# Substitutions at a nanobody interface with ribosomal protein uL24

The target was bacterial large ribosomal subunit protein uL24.

Target sequence: MKIKTGDNVKVLTGKDHGKTGKVTQTLFHEQKQRWFVVVEGLNAMKRHMKPRQRGEKGQVLELSRPVDASNVMVIDPSSKKPTRVGYKKEGSTKKRIAKVSGEYLD

Starting nanobody, numbered sequentially rather than by an antibody scheme: EVQLVESGGGLVQPGGSLTLSCAASGSIFYIPLMAWYRQAPGKKRELVAGITSTGKTEYADSVKGRFTISRDNAKNSVYLQMNSLRAEDTAVYYCAVVTYFDGFEVHWGQGTLVTVSS

The predicted pose of the binder on its target:
């Protein structure tokens, strides 16, 4: 997968369309056979997480849900623009580049 | 199936410190929330601290400034650093882990005893 933890990304679809954030995790969903990312501060869902105690209301927590990796685009740190990810061979390995600028993403 | 292994409890003097650890293992896609709860004898289980996958934390008022929660996403582990311990911190401490696969599920550890006494 071309997106890595630490990348800044822009959300392309859904309620968070156009918002940006840092990728905190990359996740592979084995049943769906698709990659997901967790983006800081985005795609949150409210959830009651603790048992109700006598005479108290439960607490509601905001928990981030994973976003399908196909629904985000990497932001090139050098140009600050959304970019497709390319690769440049360096010896026996490939390094990620921002296609919008030609600069390395790593 | 998710399994939780808690450790780090024990006997400590007032003013002392302990670190609790909890590791989650099994079939895990994503852990949005990890938390510590505690239950003193004759009392209801209460939240001590929680931490989200993005690093957002929440603490009970009674432990703020003394306890620090942290997590290691690579190890699916959560930690509770407990400093300046008091007798009222004596309880069984439980790890709670929320997993997400197609929905949210809550898993509880078996508990580890912390005793603070002179």
């Amino acid at each position: 997968m071309k997106i890595k933890t630490g990348d800044n990304v822009k959300v392309l679809t859904g309620k968070d369309h156009g918002k940006t954030g840092k990728v905190t995790q990359t996740l592979f969903h084995e049943q769906k056979q698709r990659w997901f990312v967790v983006v800081e501060g985005l795609n949150a869902m409210k959830r009651h997480m603790k048992p109700r105690q006598r005479g108290e209301k439960g607490q509601v927590l905001e928990l981030s849900r994973p976003v399908d990796a196909s629904n985000v685009m990497v932001i090139d740190p050098s140009s600050k623009k959304p970019t497709r990810v390319g690769y440049k061979k360096e010896g026996s390995t490939k390094k990620r580049i921002a296609k919008v600028s030609g600069e390395y993403l790593d | 199936e998710v399994q939780l292994v808690e450790s780090g409890g024990g006997l400590v003097q007032p003013g002392g410190s302990l670190t609790l650890s909890c590791a989650a293992s099994g079939s895990i896609f994503y852990i949005p929330l990890m938390a510590w709860y505690r239950q003193a004898p004759g009392k209801k289980r209460e939240l001590v601290a929680g931490i989200t996958s993005t690093g957002k934390t929440e603490y009970a008022d009674s432990v703020k400034g003394r306890f620090t929660i942290s997590r290691d996403n690579a190890k699916n582990s959560v930690y509770l650093q407990m400093n300046s311990l008091r007798a009222e911190d004596t309880a069984v401490y439980y790890c709670a882990v929320v997993t997400y696969f197609d929905g949210f599920e809550v898993h509880w550890g078996q508990g580890t005893l912390v005793t603070v006494s002179s």

Every structure and binding outcome described here came from computational prediction, not from measurement.

## CDR1 and the surface around target L27

Following F29L in CDR1, the binder was predicted to bind about as tightly as the starting design, which remained the template. The phenylalanine had rested against target L27, F28, H29, F36 and P66, and leucine kept all but F28 and F36. Elsewhere, binder S53 gained a hydrogen bond to target Q25 and binder V106 met target M49, which may have compensated.

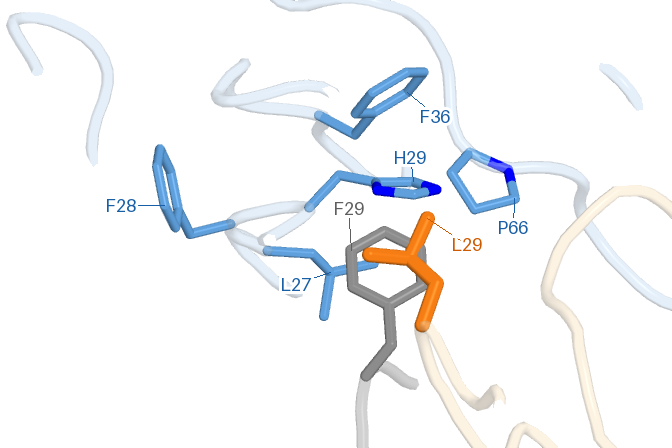
F29L beside target L27, F28, H29, F36 and P66, with the old side chain gray, the new one orange and target residues blue. In every panel, a dashed line is a polar contact in that particular model; the discussion ignores those that don't recur across predictions.

Predicted binding after Y30P was greatly reduced. Binder Y30 had lain against target Q25, L27, V38 and P66 while hydrogen bonding to the backbone of target S64. The variant could not be placed reliably. Proline removes both ring and hydroxyl and also restricts the backbone, so lost contacts or an altered loop could have been responsible.

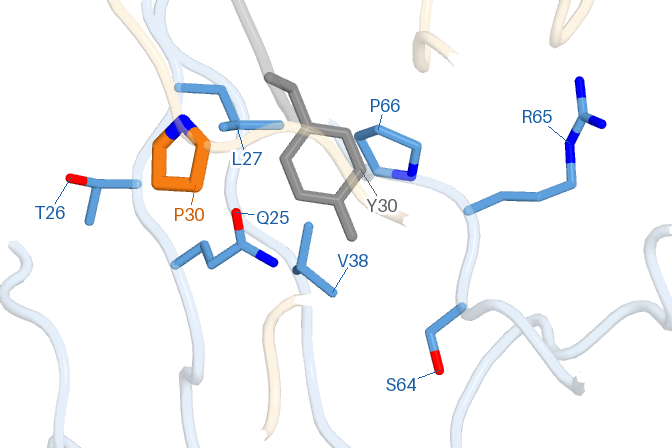
Y30P among target residues including Q25, L27, V38, S64 and P66.

The P32G form of the binder was predicted to grip the target about as tightly as the template, and was not kept. Proline had leaned on target L63, which glycine only grazed. This small nonpolar contact apparently contributed little.

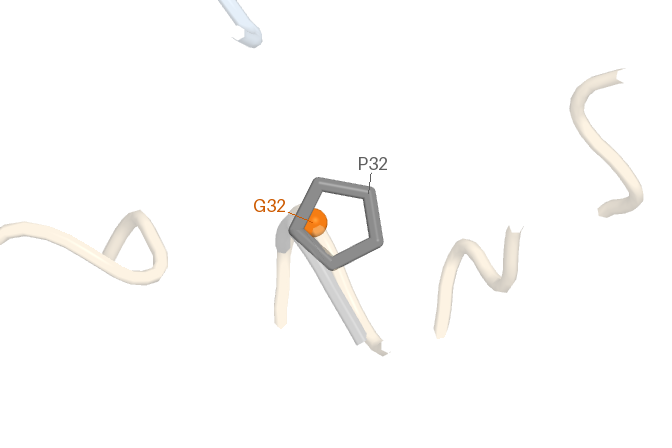
P32G, with the old binder laid onto the new pose and no target residue near enough to draw.

Following Y30L, the binder was expected to bind less tightly, and no dependable pose emerged. Leucine is hydrophobic enough to suit target L27, V38 and P66, but its side chain cannot hydrogen bond to the target S64 backbone. The site probably called for tyrosine's flat ring, its hydroxyl or both.

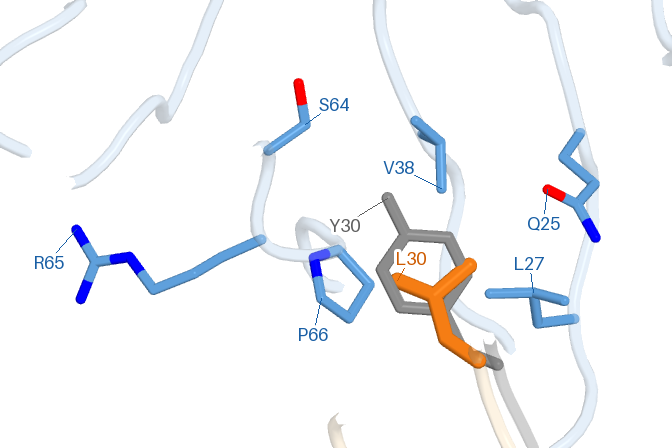
Y30L with target Q25, L27, V38, S64, R65 and P66.

Predicted binding after F29Y improved, and this variant became the template. Tyrosine stayed against target L27 and H29 but gave up F28, F36 and P66. Farther away, binder K44 met target Q53 and binder E58 met target L61. The local contacts did not explain the gain, although the distant ones suggested a shift in how the binder sat.

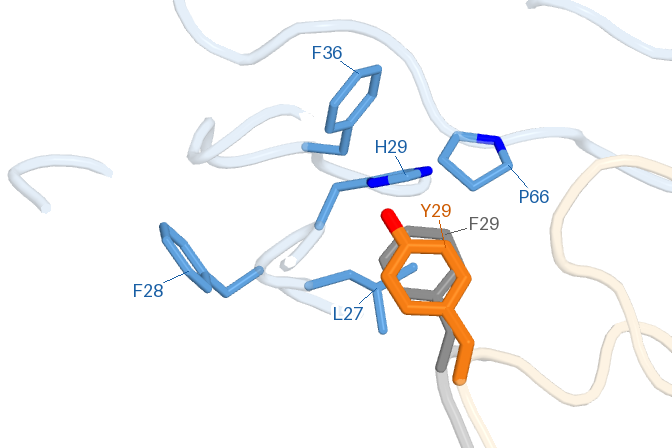
F29Y with target L27, F28, H29, F36 and P66.

The Y29V form was predicted to grip less tightly than this new template. Valine still touched target L27 and H29, but binder Y30, L33 and T54 lost their packing against target S64, L63 and E40, respectively. A new contact between binder V106 and target M49 evidently fell short of compensating. The short, branched side chain may have supported the surrounding interface less well.

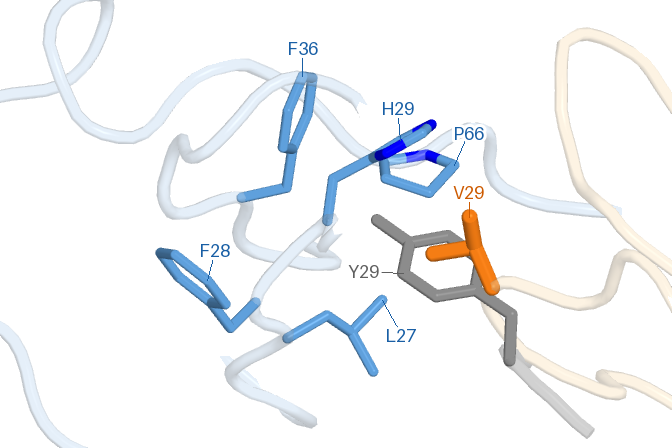
Y29V near target L27, F28, H29, F36 and P66.

Following Y30S, P32L and F104H together, the binder was predicted to bind far less tightly, with no trustworthy pose. In the template, Y30 had held its site around target V38 and S64, P32 had touched target L63, and F104 in CDR3 had covered target M45, L63 and R65. Earlier variants made the loss of Y30 a likely cause, but the three effects could not be separated.

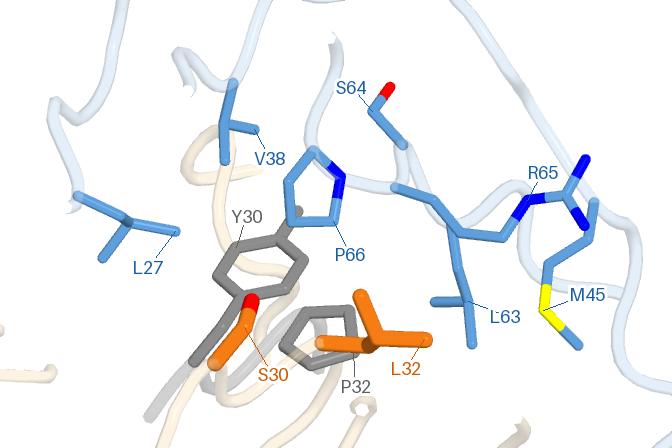
Y30S and P32L among target residues including L27, V38, L63, S64 and P66.

Modelled binding after Y29R fell sharply. Arginine left the tyrosine's partners, target L27 and H29, and lay against target E30. Binder Y37 also lost target M49, and binder F104 lost target R65. A flexible, charged side chain seemed a poor replacement for the packing on L27, even with an acidic neighbor available.

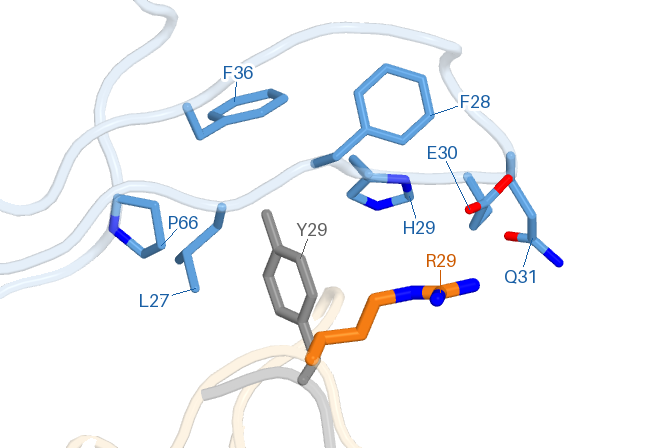
Y29R among target residues including L27, H29, E30 and Q31.

## CDR2 and the target strands

The S53G form, altered in CDR2, was predicted to hold the target less tightly. Serine had only brushed target T24, Q25 and V38. Glycine retained a marginal contact with T24, while binder Y30 lost its packing on target S64. With so little direct contact at stake, added loop flexibility was a plausible cause.

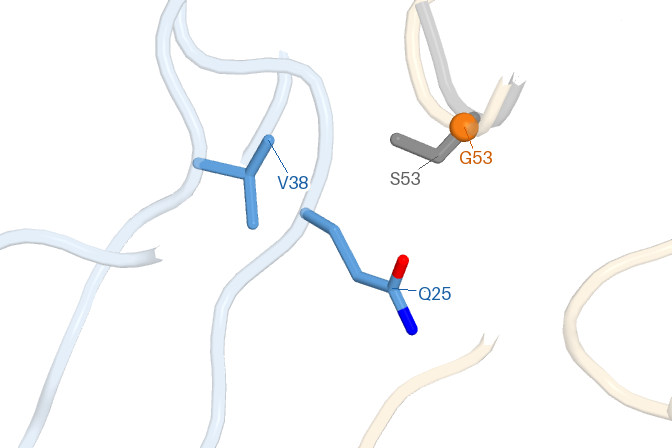
S53G beside target Q25 and V38.

Following E58I, the binder was predicted to bind more tightly, and it became the template. Glutamate at this CDR2 position had touched only target L61, whereas isoleucine reached M49 and Q59 as well. A hydrophobic side chain probably suited the methionine and leucine better than a carboxylate, which is costly to remove from water. The gain came even though binder Y37 lost target M49 and binder K44 lost target Q53.

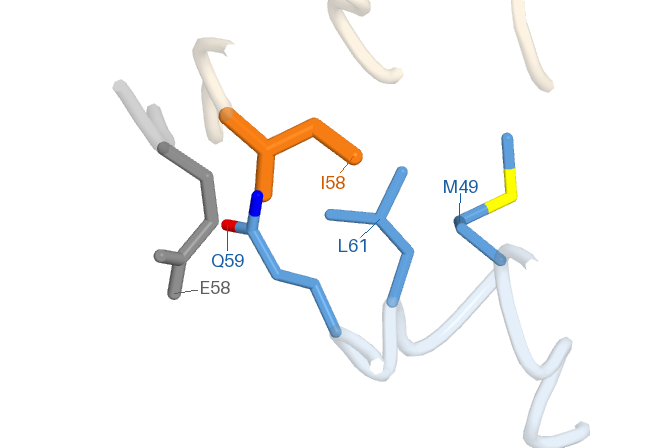
E58I with target M49, Q59 and L61.

Predicted binding after S53F, I58V and F101V improved, and all three passed into the template. Binder F53 settled on target T24 and Q25, which serine had scarcely reached. Binder V58 kept the isoleucine's partners, and V101 in CDR3 stayed on target H29.

Nearby, binder D102 gained a hydrogen bond to target H29 and a salt bridge with target K32, and binder Y29 reached target F28. Binder Y30 lost packing on target Q25 and S64, as did binder L33 on target L61. Both the new ring and the polar contacts may have helped, but this variant alone could not apportion the credit.

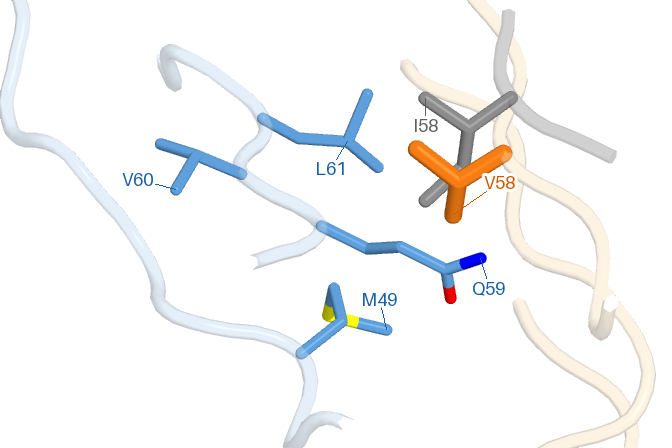
I58V with target M49, Q59, V60 and L61.

## The three CDRs around target Q25, M49 and R65

The form carrying Y30T, L33M and T54K was predicted to grip far less tightly, and its placement was uncertain. The template had used Y30 against target L27, V38, P66 and the S64 backbone, L33 against target M49 and L63, and T54 against target T24. Threonine was probably too short to stand in for tyrosine, though either accompanying substitution could have added to the loss.

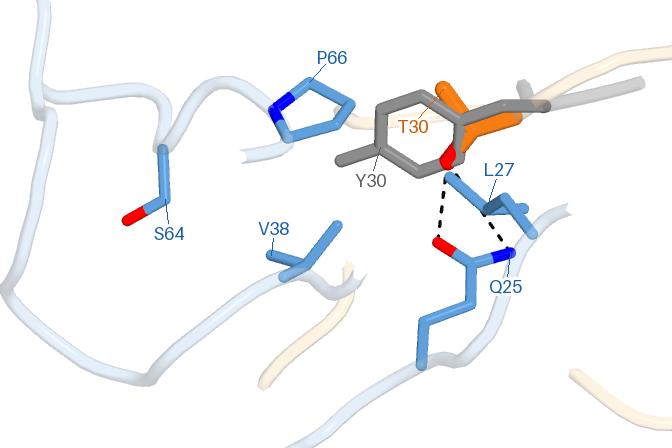
Y30T with target Q25, L27, V38, S64 and P66.

Following Y29V, F53T and Y100F, the binder was expected to bind less tightly. Binder V29 kept target L27 and made a backbone hydrogen bond to target Q25, but lost F28 and H29. Binder T53 found no lasting partner, and its neighbor T54 came away from target T24. Binder F100 preserved the tyrosine's contacts with target R65 and P66, so the two lost rings were the likelier, though unproven, causes.

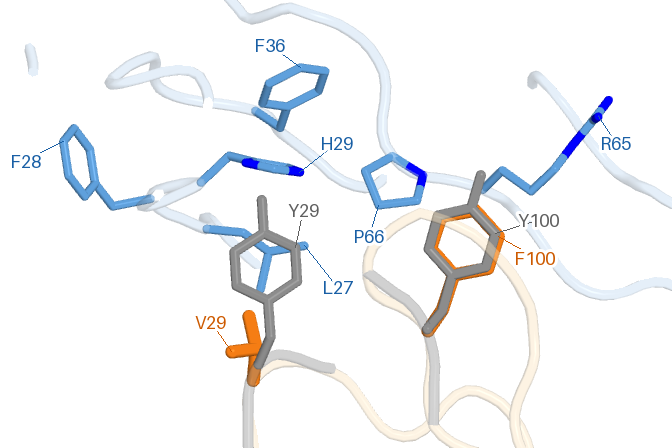
Y29V and Y100F with target L27, F28, H29, F36, R65 and P66.

Computed binding after L33W, K56L and T57W was much weaker. Binder W33 added target L61 to the leucine's partners, M49 and L63, but binder L47 lost target M49, and binder T52 and V58 lost target L61. The bulky ring may have displaced them.

K56L also removed a salt bridge with target E40, and T57W gave up a faint contact with target L61. Neither of these new side chains engaged the target consistently, leaving several possible reasons for the drop.

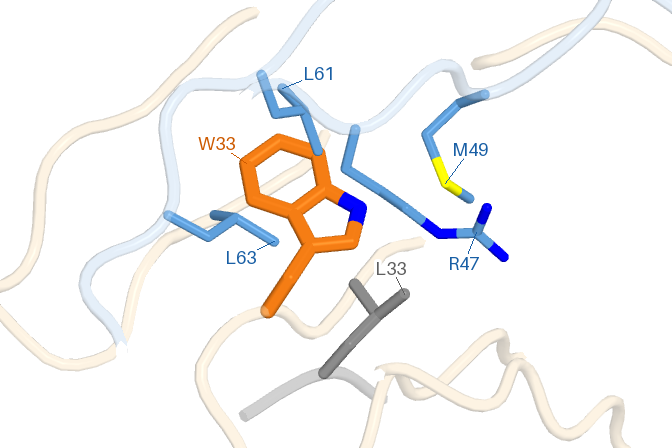
L33W beside target R47, M49, L61 and L63.

The Y100K form was predicted to grip the target far less tightly. The CDR3 tyrosine had lain against target R65 and P66, whereas lysine made no stable contact. Binder V101 moved from target H29 to M45 and L63, and binder D102 lost its hydrogen bond and salt bridge, although binder Y30 regained packing on target S64. Replacing a ring with a positive charge beside an arginine probably unsettled CDR3.

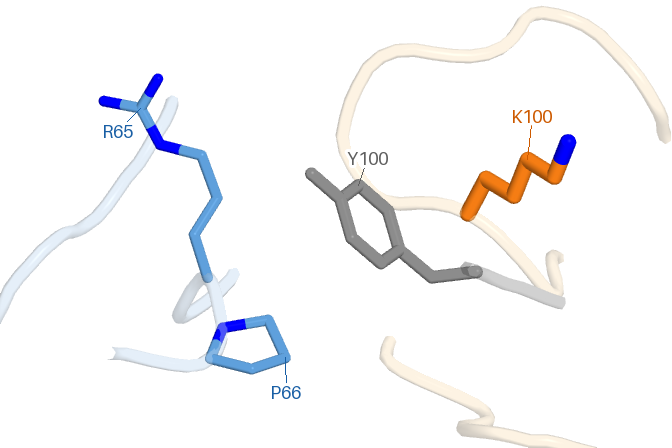
Y100K beside target R65 and P66.

Following L33N, the binder was predicted to bind much more weakly and could not be positioned with confidence. Leucine at this CDR1 position had rested on target M49 and L63. Asparagine is similar in size but polar, and those nonpolar side chains would likely offer its amide little in exchange for the water it shed.

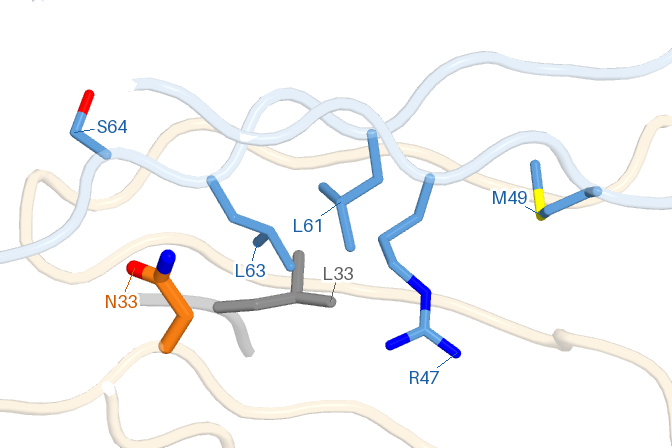
L33N with target R47, M49, L61, L63 and S64.

Predicted binding after F53S was reduced. Serine again only skimmed target T24, Q25 and V38. Binder Y29 lost target F28, and binder V101 and D102 lost their contacts with target H29, while binder Y30 and T52 picked up some packing. This reversal isolated position 53 and showed that phenylalanine contributed in this template, perhaps by steadying contacts beyond its own on target T24 and Q25.

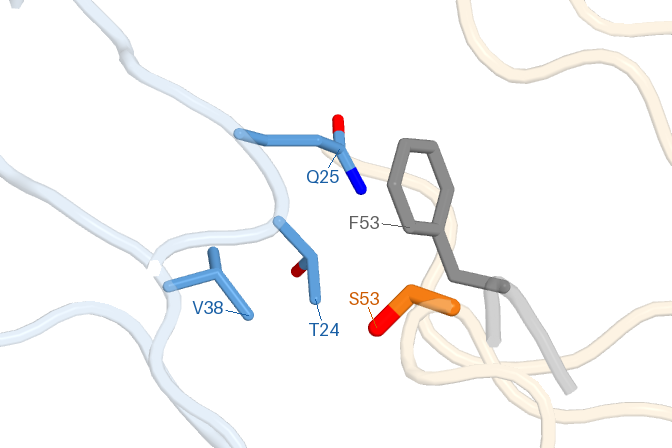
F53S with target T24, Q25 and V38.

The form combining Y29F, F53S and V58E was predicted to hold the target far less tightly. Binder F29 regained target F36 and P66, but S53 hardly reached target T24 and Q25, and E58 kept only target L61. Binder T52 also lost target L61, and binder Y59 lost its backbone hydrogen bond to target Q59.

Binder D61 no longer sat near the like charge of target E56, yet any relief was evidently outweighed. The result agreed with earlier single substitutions, in which each of these three starting residues had ranked below an alternative.

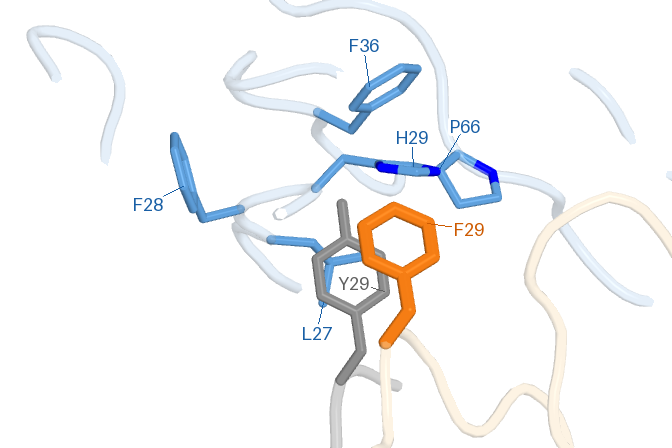
Y29F with target L27, F28, H29, F36 and P66.

Following L33I, F53L and V101S, the binder was expected to bind far less tightly. Binder I33 added contacts with target R47 and L61, but L53 kept only target Q25, S101 left target H29, and binder D102 lost both polar interactions. Binder Y37, L47 and V98 gained contacts with the target M49 backbone, Q59 and R47, respectively. The losses around positions 53 and 101 may have mattered more than these gains, though no single substitution could be blamed.

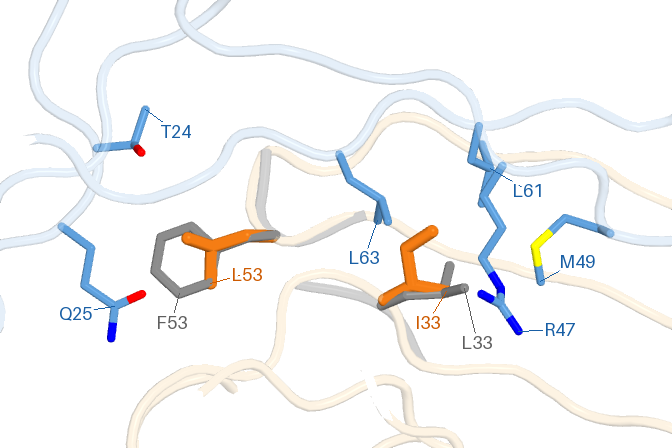
L33I and F53L with target T24, Q25, R47, M49, L61 and L63.

## The interface as a whole

The best design was the template formed by S53F, I58V and F101V. It differed from the start by F29Y, S53F, E58V and F101V, and was predicted to bind far more tightly, with a confidently modelled interface.

Its sequence: EVQLVESGGGLVQPGGSLTLSCAASGSIYYIPLMAWYRQAPGKKRELVAGITFTGKTVYADSVKGRFTISRDNAKNSVYLQMNSLRAEDTAVYYCAVVTYVDGFEVHWGQGTLVTVSS

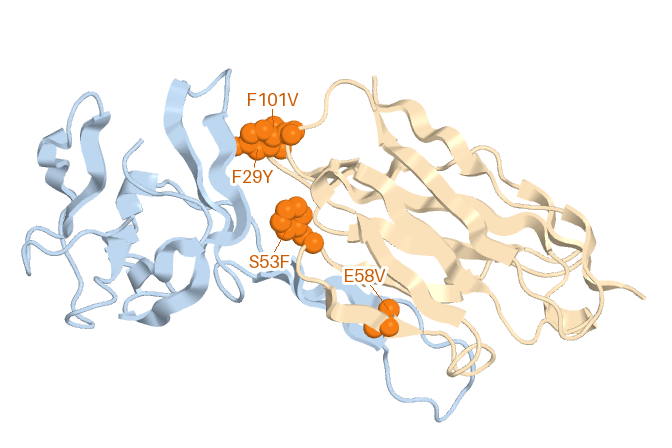
The whole final complex, with the target pale blue, the binder pale orange and side chains that differ from the start as orange spheres.

In CDR1, the predictions favored tyrosine at binder position 30, lying on target L27, V38 and P66 and hydrogen bonding to the S64 backbone. Every variant that replaced it ranked lower. Tyrosine was also the best residue tried at position 29, against target L27, F28 and H29. Leucine suited position 33, against target M49 and L63, while position 32 tolerated glycine.

In CDR2, they favored phenylalanine at 53, over target T24 and Q25, and a branched hydrophobic residue at 58, against target M49, Q59 and L61. In CDR3, they favored a ring at 100 beside target R65 and P66. The best design also kept binder F104 on target M45, L63 and R65, with salt bridges from binder K56 to target E40 and binder D102 to target K32, although none of these three residues was changed alone.

The substitutions to avoid, by these predictions, were a positive charge at binder position 29 or 100, a polar residue at 33, a very small one at 53 and glutamate at 58. Overall, they favored aromatic and aliphatic side chains fitted to their particular sites, and touching more target residues did not by itself mean tighter predicted binding.